Redesigning a minibinder for a PPOX class F420-dependent oxidoreductase

The starting design was a 74-residue, three-helix minibinder that could not be placed with confidence on its target, a PPOX class F420-dependent oxidoreductase from Anaerolineae.

Target sequence: MSPATQAPFDSLKGENFIRLTTFRKNGTPVPTPVWFARDGDRLIVTTSSKAGKVKRLRHTPHVQLIASGPSGNPRQNATHIEAQAHFLPESQFTYAENALSRKYTWQYALIRLLHRLRGGAKATYFEIRPWAEV

Starting binder sequence: SLLKIIVLLVIAEALYQAVKMPDDFTAYFMYFLQKVGKIYEKAKKEGNDEKGIKEVLDAQEEYRSYLRRRRRSQ

Folding the sequences together gives this model.
């Protein structure tokens, strides 16, 4: 039998985009498409520190995600995955940057520029892990 | 080369437009960058800058069309 924990997010192998749904305090879902990097049993995502999803994640770490195209439309056979998102401490920022940079190379420099230009906000990073944690 | 200049101008415009959009547009912007990059590399490999320019401009129109639809749907 395989290990008790299956490789989380195997259904995302080969995907460049997910639709990440974060929730307002009142439970209202807010879906947004994001880029991600797989890192072992977790996903790493970067966003602007001023993004609305950052504020929503401070209220609740609960998220849903689904494999999607670049516009956020779910893939036809994809299913929603329940997950939790937690901000990475600054001590892990370089590691997170390296994971994303290995996947996206020079394009990652433009992502960082875009984050900076959208209001001078710094980039931030969070990890996504499976929701059903023992 | 003319292709390289056009690619740089197209990417600069795409970035400028992406700055004005909500954060959820970032994924599509990155998709666009990958698409343009692939067109550029293919044109270099095949030695056909004219075709590459046409394909980049076509991709730019697709990006602009999506941007317009996104604004109306929000």
């Amino acid at each position: 039998m395989s290990p008790a924990t299956q490789a989380p997010f195997d259904s995302l192998k080969g995907e460049n985009f997910i639709r990440l749904t974060t929730f307002r305090k009142n439970g209202t879902p807010v879906p947004t498409p994001v880029w991600f990097a797989r890192d072992g049993d977790r996903l790493i995502v970067t966003t602007s520190s001023k993004a609305g999803k950052v504020k929503r994640l401070r209220h609740t770490p609960h998220v849903q995600l689904i494999a999607s195209g670049p516009s956020g439309n779910p893939r036809q056979n994809a299913t929603h995955i329940e997950a939790q998102a937690h901000f990475l401490p600054e001590s892990q920022f370089t590691y997170a940057e390296n994971a994303l940079s290995r996947k996206y190379t020079w394009q990652y420099a433009l992502i960082r520029l875009l984050h900076r230009l959208r209001g001078g906000a710094k980039a931030t990073y969070f990890e996504i892990r499976p929701w059903a944690e023992v | 080369s003319l292709l390289k200049i056009i690619v740089l101008l197209v990417i600069a415009e795409a970035l400028y437009q992406a700055v004005k959009m909500p954060d959820d547009f970032t994924a599509y912007f990155m998709y666009f960058l990958q698409k343009v990059g692939k067109i550029y590399e293919k044109a270099k490999k095949e030695g056909n800058d004219e075709k590459g320019i046409k394909e980049v401009l076509d991709a730019q129109e697709e990006y602009r069309s999506y941007l317009r639809r996104r604004r109306r749907s929000q």

All structures were computed, and calculation, not experiment, decided whether a change strengthened binding, weakened it or left it alone. Each candidate was made from the best design so far, the baseline, and compared with it. Substitutions always refer to the binder.

1. P22R/A27G ranked lower than the starting design. It replaced a loop proline with arginine and put glycine into helix 2. Both changes tend to loosen a backbone, but neither design had a reliable pose in which to check that explanation.

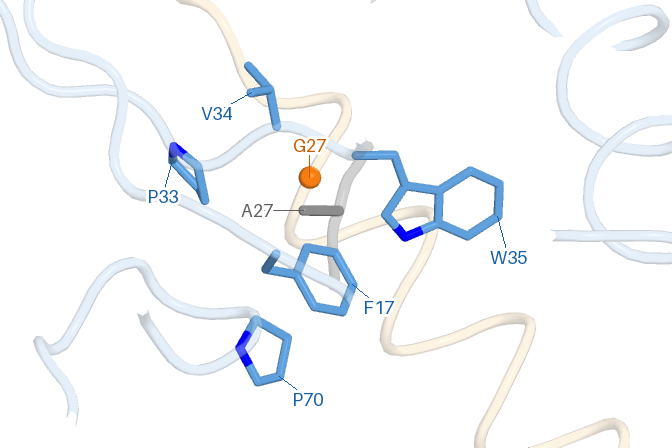
Close-up of A27G, with the old side chain in gray, the new residue in orange, and target Phe17, Pro33, Trp35 and Pro70 in blue. Each close-up shows one of several predicted models, with close polar atoms joined by dashes; the text counts only contacts that most of the models share.

2. M30L/L33D was a predicted loss. In helix 2, a flexible methionine became a branched leucine and a leucine became a charged aspartate. The binder still found no settled position, and the two effects could not be separated.

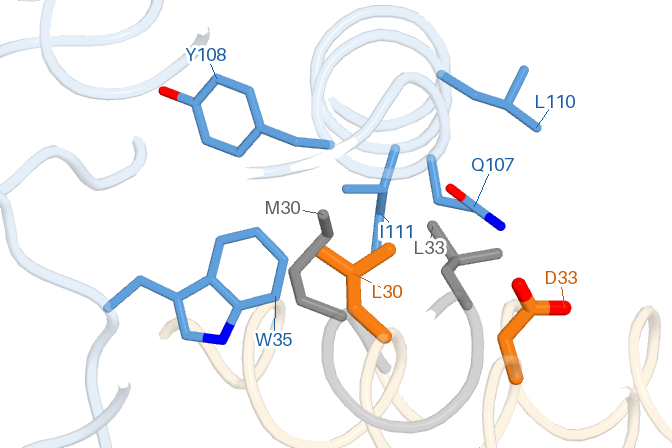
M30L/L33D with target Trp35, Gln107, Tyr108, Leu110 and Ile111.

3. With Y28V/F29N, computed binding went down. Helix 2 gave up two aromatic rings for smaller residues less suited to a helix. Lost packing surface may have mattered, although the docking remained too uncertain to say.

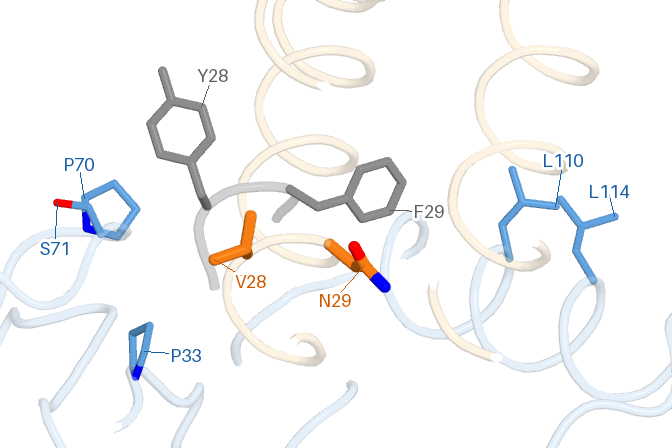
Y28V/F29N with target Pro33, Pro70, Ser71, Leu110 and Leu114.

4. D23N was disfavored by the calculation. It kept roughly the same shape at the start of helix 2 but removed a negative charge. That suggested the charge was useful, though no target partner could be assigned.

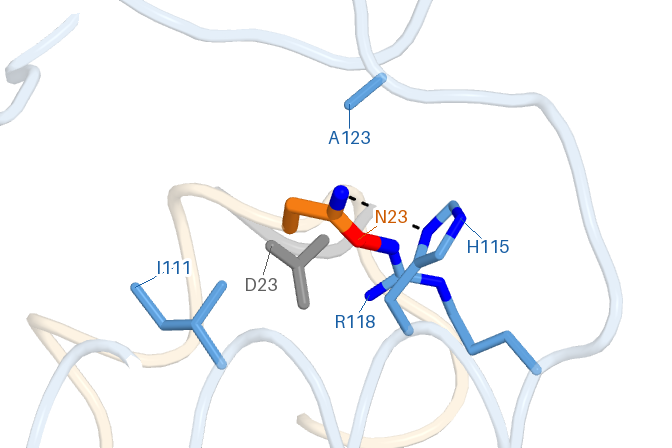
D23N near target Ile111, His115 and Arg118, with the old binder laid onto the new pose.

5. D23Y also ranked lower. A bulky aromatic ring took the place of the same acid, again without a dependable pose. The shared loss of charge was the simplest reading of both results.

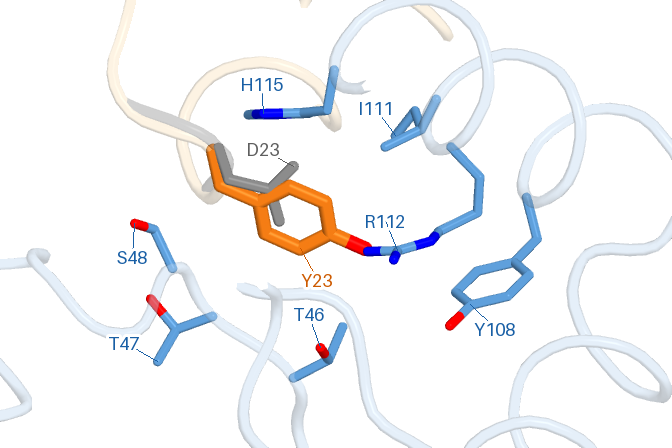
D23Y near target Thr47, Ser48, Tyr108 and His115, with the old binder superposed on the new pose.

6. D23N/F29Y was a poorer predicted binder, and its placement stayed unresolved. Since D23N had already lost on its own, little could be learned about the hydroxyl added to binder Phe29.

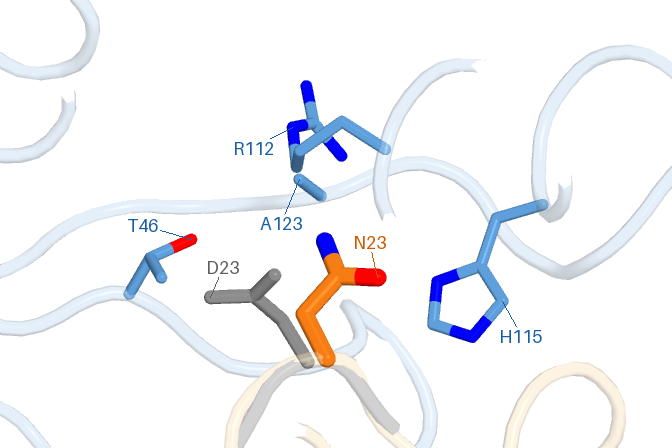
D23N near target Thr46, Arg112 and His115, with the old binder overlaid on the new pose.

7. L33A/Y66Q gave a predicted loss. It trimmed a leucine in helix 2 and exchanged a helix 3 tyrosine for glutamine. There were no trustworthy contacts to explain the result, and the starting design remained the baseline.

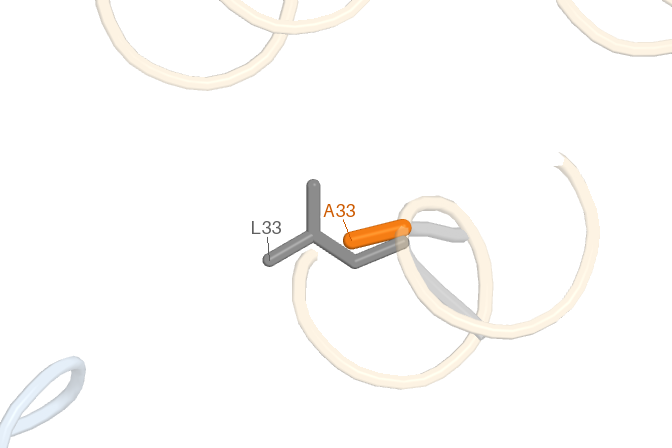
L33A, with the old binder laid onto the new pose and no target residue close enough to draw.

8. A18L ranked higher and became the baseline. The binder now took up a defined pose, with Leu18 of helix 1 resting against target Leu114. The larger aliphatic side chain plausibly helped it settle on this hydrophobic stretch of target helix.

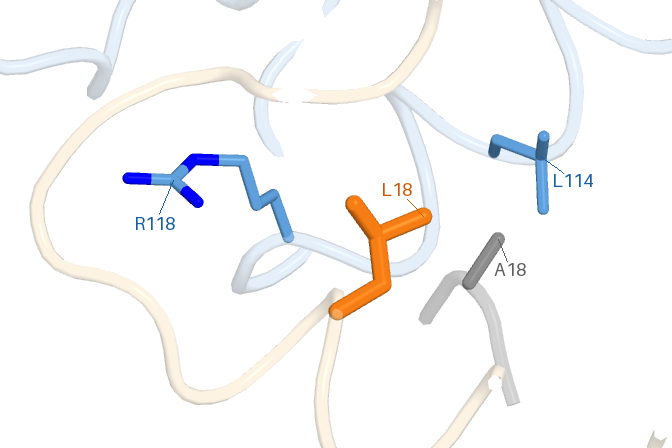
A18L with target Leu114 and Arg118.

9. D24Q/T26R/Y28Q ranked far lower. In the baseline, binder Asp24 hydrogen-bonded to target Thr47, His115 and the Ser48 backbone, while its own backbone bonded to target Lys53. Binder Thr26 lay against target Ile111 and Leu114, and binder Tyr28 against target Ser71. After these helix 2 substitutions, the pose was no longer defined. Arginine may have suited the hydrophobic patch poorly, but any of the three could have contributed.

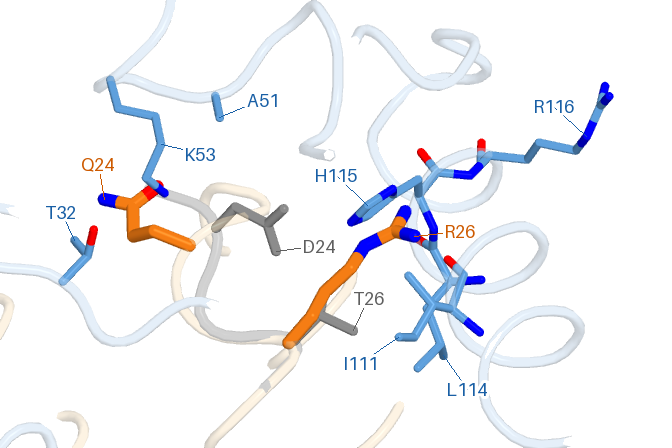
D24Q/T26R near target Lys53, Ile111, Leu114 and His115, with the variant laid onto the earlier pose.

10. D24Y/E41D/Q60L brought a large predicted loss and left the binder without a reliable placement. Binder Glu41 in helix 2 and Gln60 in helix 3 had made no persistent target contact. Suspicion therefore fell on putting a large ring into the polar site of binder Asp24, although that change was not tested alone.

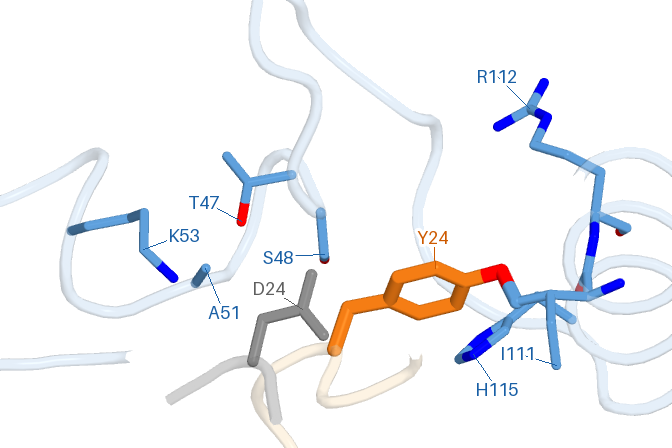
D24Y with target Thr47, Ser48, Lys53 and His115.

11. With D23E/Q34L, computed binding went up sharply, and both substitutions were carried forward. Binder Glu23 kept the contacts of the aspartate: salt bridges to target Lys53 and Arg56, hydrogen bonds to the Gly52 and Lys53 backbone, packing around Thr32, and a bond from its own backbone to Arg118. Farther along helix 2, Gln34 had only grazed target Gln107, whereas Leu34 packed against target Trp106, a natural partner for a nonpolar side chain. Among other adjustments, binder Thr26 left target Ile111 and gained a hydrogen bond to target Trp35, and binder Ala27 lost touch with target Val34. The leucine contact was an attractive explanation, but the longer acid may also have helped reseat the helix.

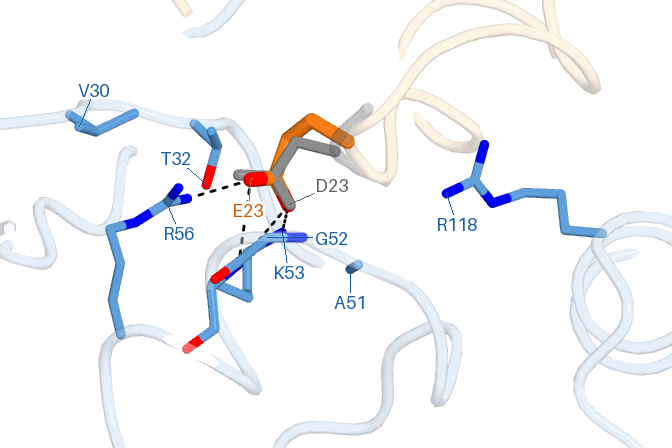
D23E with target Thr32, Gly52, Lys53, Arg56 and Arg118.

12. Y63F was strongly disfavored by the calculation. It removed only a hydroxyl from helix 3, and neither ring held a steady contact with the target. The contacts did not explain the drop.

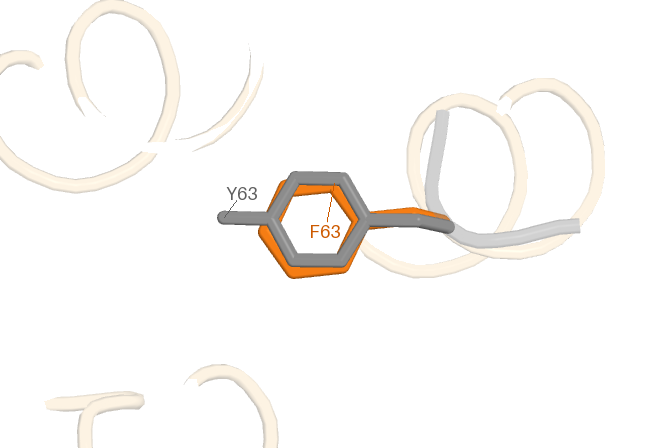
Y63F, with no target residue near enough to show.

13. E23V/A27L/L34Y was a far poorer predicted binder, with no clear pose. Valine could not keep the salt bridges of binder Glu23. Binder Ala27 had nestled against target Phe17, Trp35 and Pro70, where leucine may have been too large, and tyrosine replaced the leucine that met target Trp106. Each change was a plausible cause.

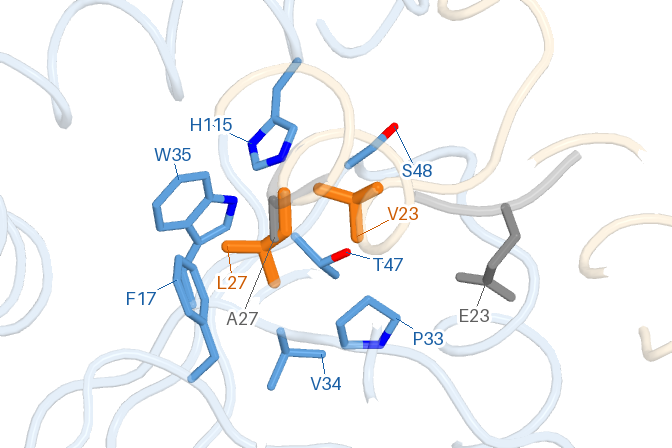
E23V/A27L near target Phe17, Trp35, Thr47 and His115, with the variant superposed on the earlier pose.

14. L18A/D24R/F25V produced a predicted gain and became the baseline. Binder Arg24 gave up the aspartate's hydrogen bonds and merely brushed target Pro33, while Val25 lost the packing that Phe25 had made on that proline. The restored Ala18 still touched target Leu114 and kept its backbone bond to target Arg118, so leucine was dispensable in this setting. The pose also shifted. Binder Pro22 and Glu23 let go of the target Gly52 backbone, and Glu23 left target Thr32. In helix 1, Ile11 now reached target Trp106, and Leu15 reached target Leu113 and Leu114. This added hydrophobic packing may have outweighed the lost polar contacts, though no single substitution could be credited.

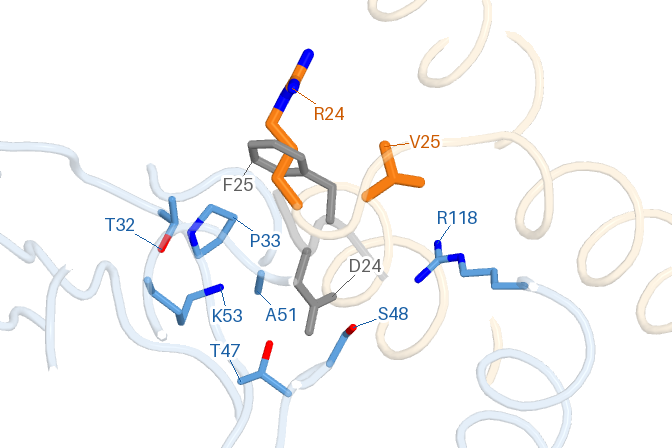
D24R/F25V with target Thr32, Pro33, Thr47, Ser48 and Lys53.

15. I5R/V10A/V19A ranked about level with the baseline and was not kept. Positions 5 and 10 of helix 1 had no lasting target contact before or after. Binder Val19 had touched target Leu114, Leu117 and Arg118, whereas alanine reached only Leu117. Binder Leu34 also lost its contact with target Phe17, at no evident net cost.

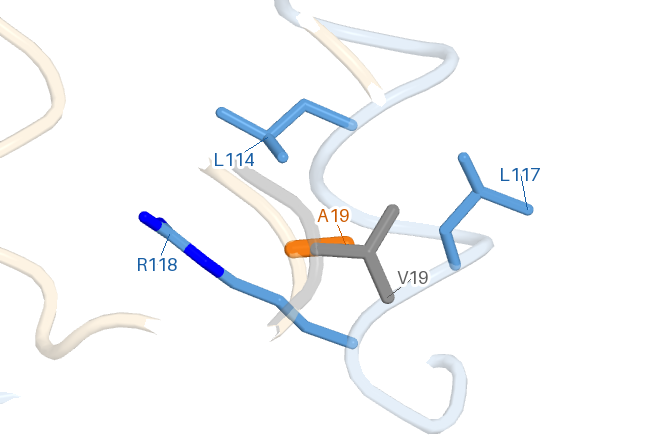
V19A with target Leu114, Leu117 and Arg118.

16. I6V left computed binding essentially unchanged, and the baseline stood. Neither side chain at this helix 1 position engaged the target steadily, consistent with a small, conservative change outside the interface.

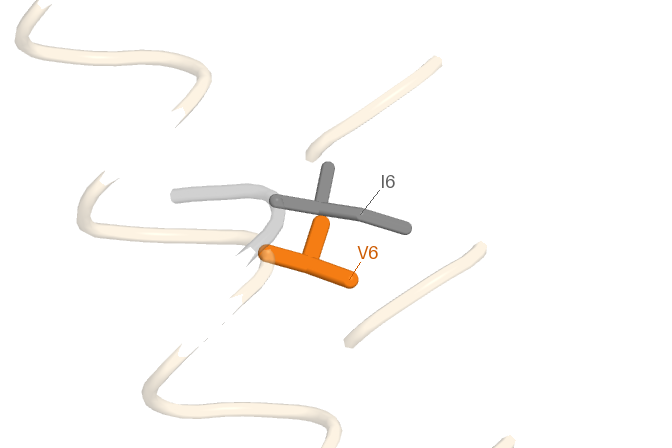
I6V, with no target residue within drawing distance.

17. V19A alone was neither a predicted gain nor a loss, and valine was retained. Alanine again kept target Leu117 while giving up Leu114 and Arg118. The extra packing of valine apparently added little, perhaps because neighboring binder residues also engaged that part of the target.

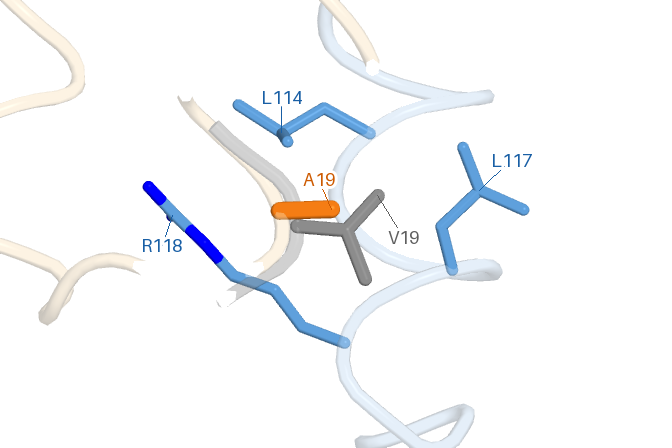
The single substitution V19A beside target Leu114, Leu117 and Arg118.

18. Y16E ranked about the same and was not adopted. Exchanging an aromatic ring for an acid was a substantial chemical change in helix 1, but neither residue had a stable target contact, which probably explained the tolerance.

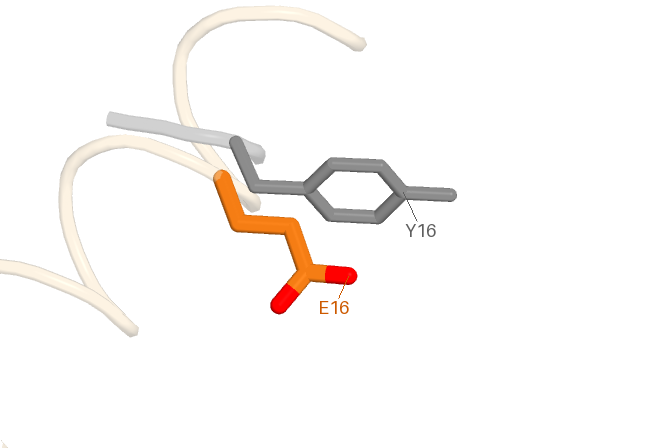
Y16E, with no target residue close enough to appear.

19. Y63F, made on the current baseline, had no appreciable effect on predicted binding and was not kept. Binder position 63 again lacked a steady target contact with either ring. The same substitution had been a large predicted loss in candidate 12, and the contacts did not account for the difference.

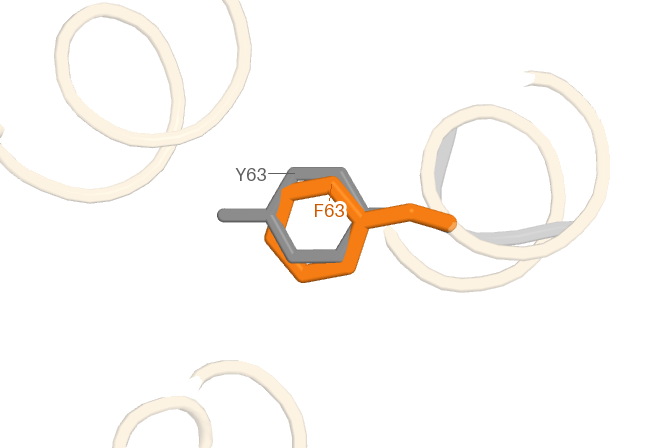
Y63F in helix 3, with no target residue near enough to draw.

The best design overall was candidate 14, which ranked far higher than the start and had a confidently predicted interface. It differed from the start by D23E/D24R/F25V/Q34L, since A18L had been adopted and later reversed.

Final binder sequence: SLLKIIVLLVIAEALYQAVKMPERVTAYFMYFLLKVGKIYEKAKKEGNDEKGIKEVLDAQEEYRSYLRRRRRSQ

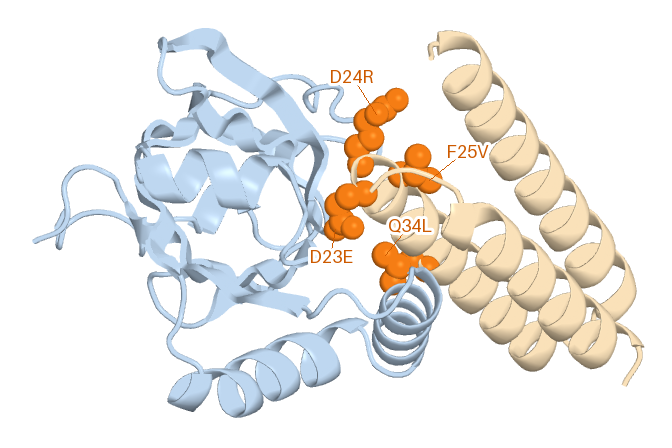
The whole final complex, with the target in pale blue, the binder in pale orange and the side chains that differ from the start as orange spheres.

The predictions favored a broad hydrophobic face, built from two binder helices, against the target helix running from Trp106 to Arg118. From helix 1, aliphatic Ile11 met target Trp106, while Leu15, Ala18 and Val19 together covered target Leu113, Leu114 and Leu117. Alanine was enough at positions 18 and 19 in the final pose. From helix 2, Thr26 and Phe29 lay on target Ile111, and Leu33 on target Trp106, Gln107 and Leu110. Binder Met30 and Leu34 bridged target Phe17 and Tyr104, while small Ala27 and aromatic Tyr28 and Tyr31 covered the target patch of Phe17, Pro33 and Pro70. Much of this rested on modelled contacts, as few of these positions were varied alone.

At the polar end, the calculation favored an acid at binder position 23. In the final pose, Glu23 formed a salt bridge with target Arg118 and a hydrogen bond with target Thr47. That arginine also bonded to binder Thr26 and to the backbone of binder Ala18 and Met21. Every candidate that removed the acid ranked lower, as did combinations that put a charge at position 26 or 33, stripped the rings from 28 and 29, or replaced Ala27, so the predictions argued against such changes. Binder Asp24, despite its hydrogen bonds, could be given up in a combination that brought helix 1 more fully onto the target's hydrophobic surface.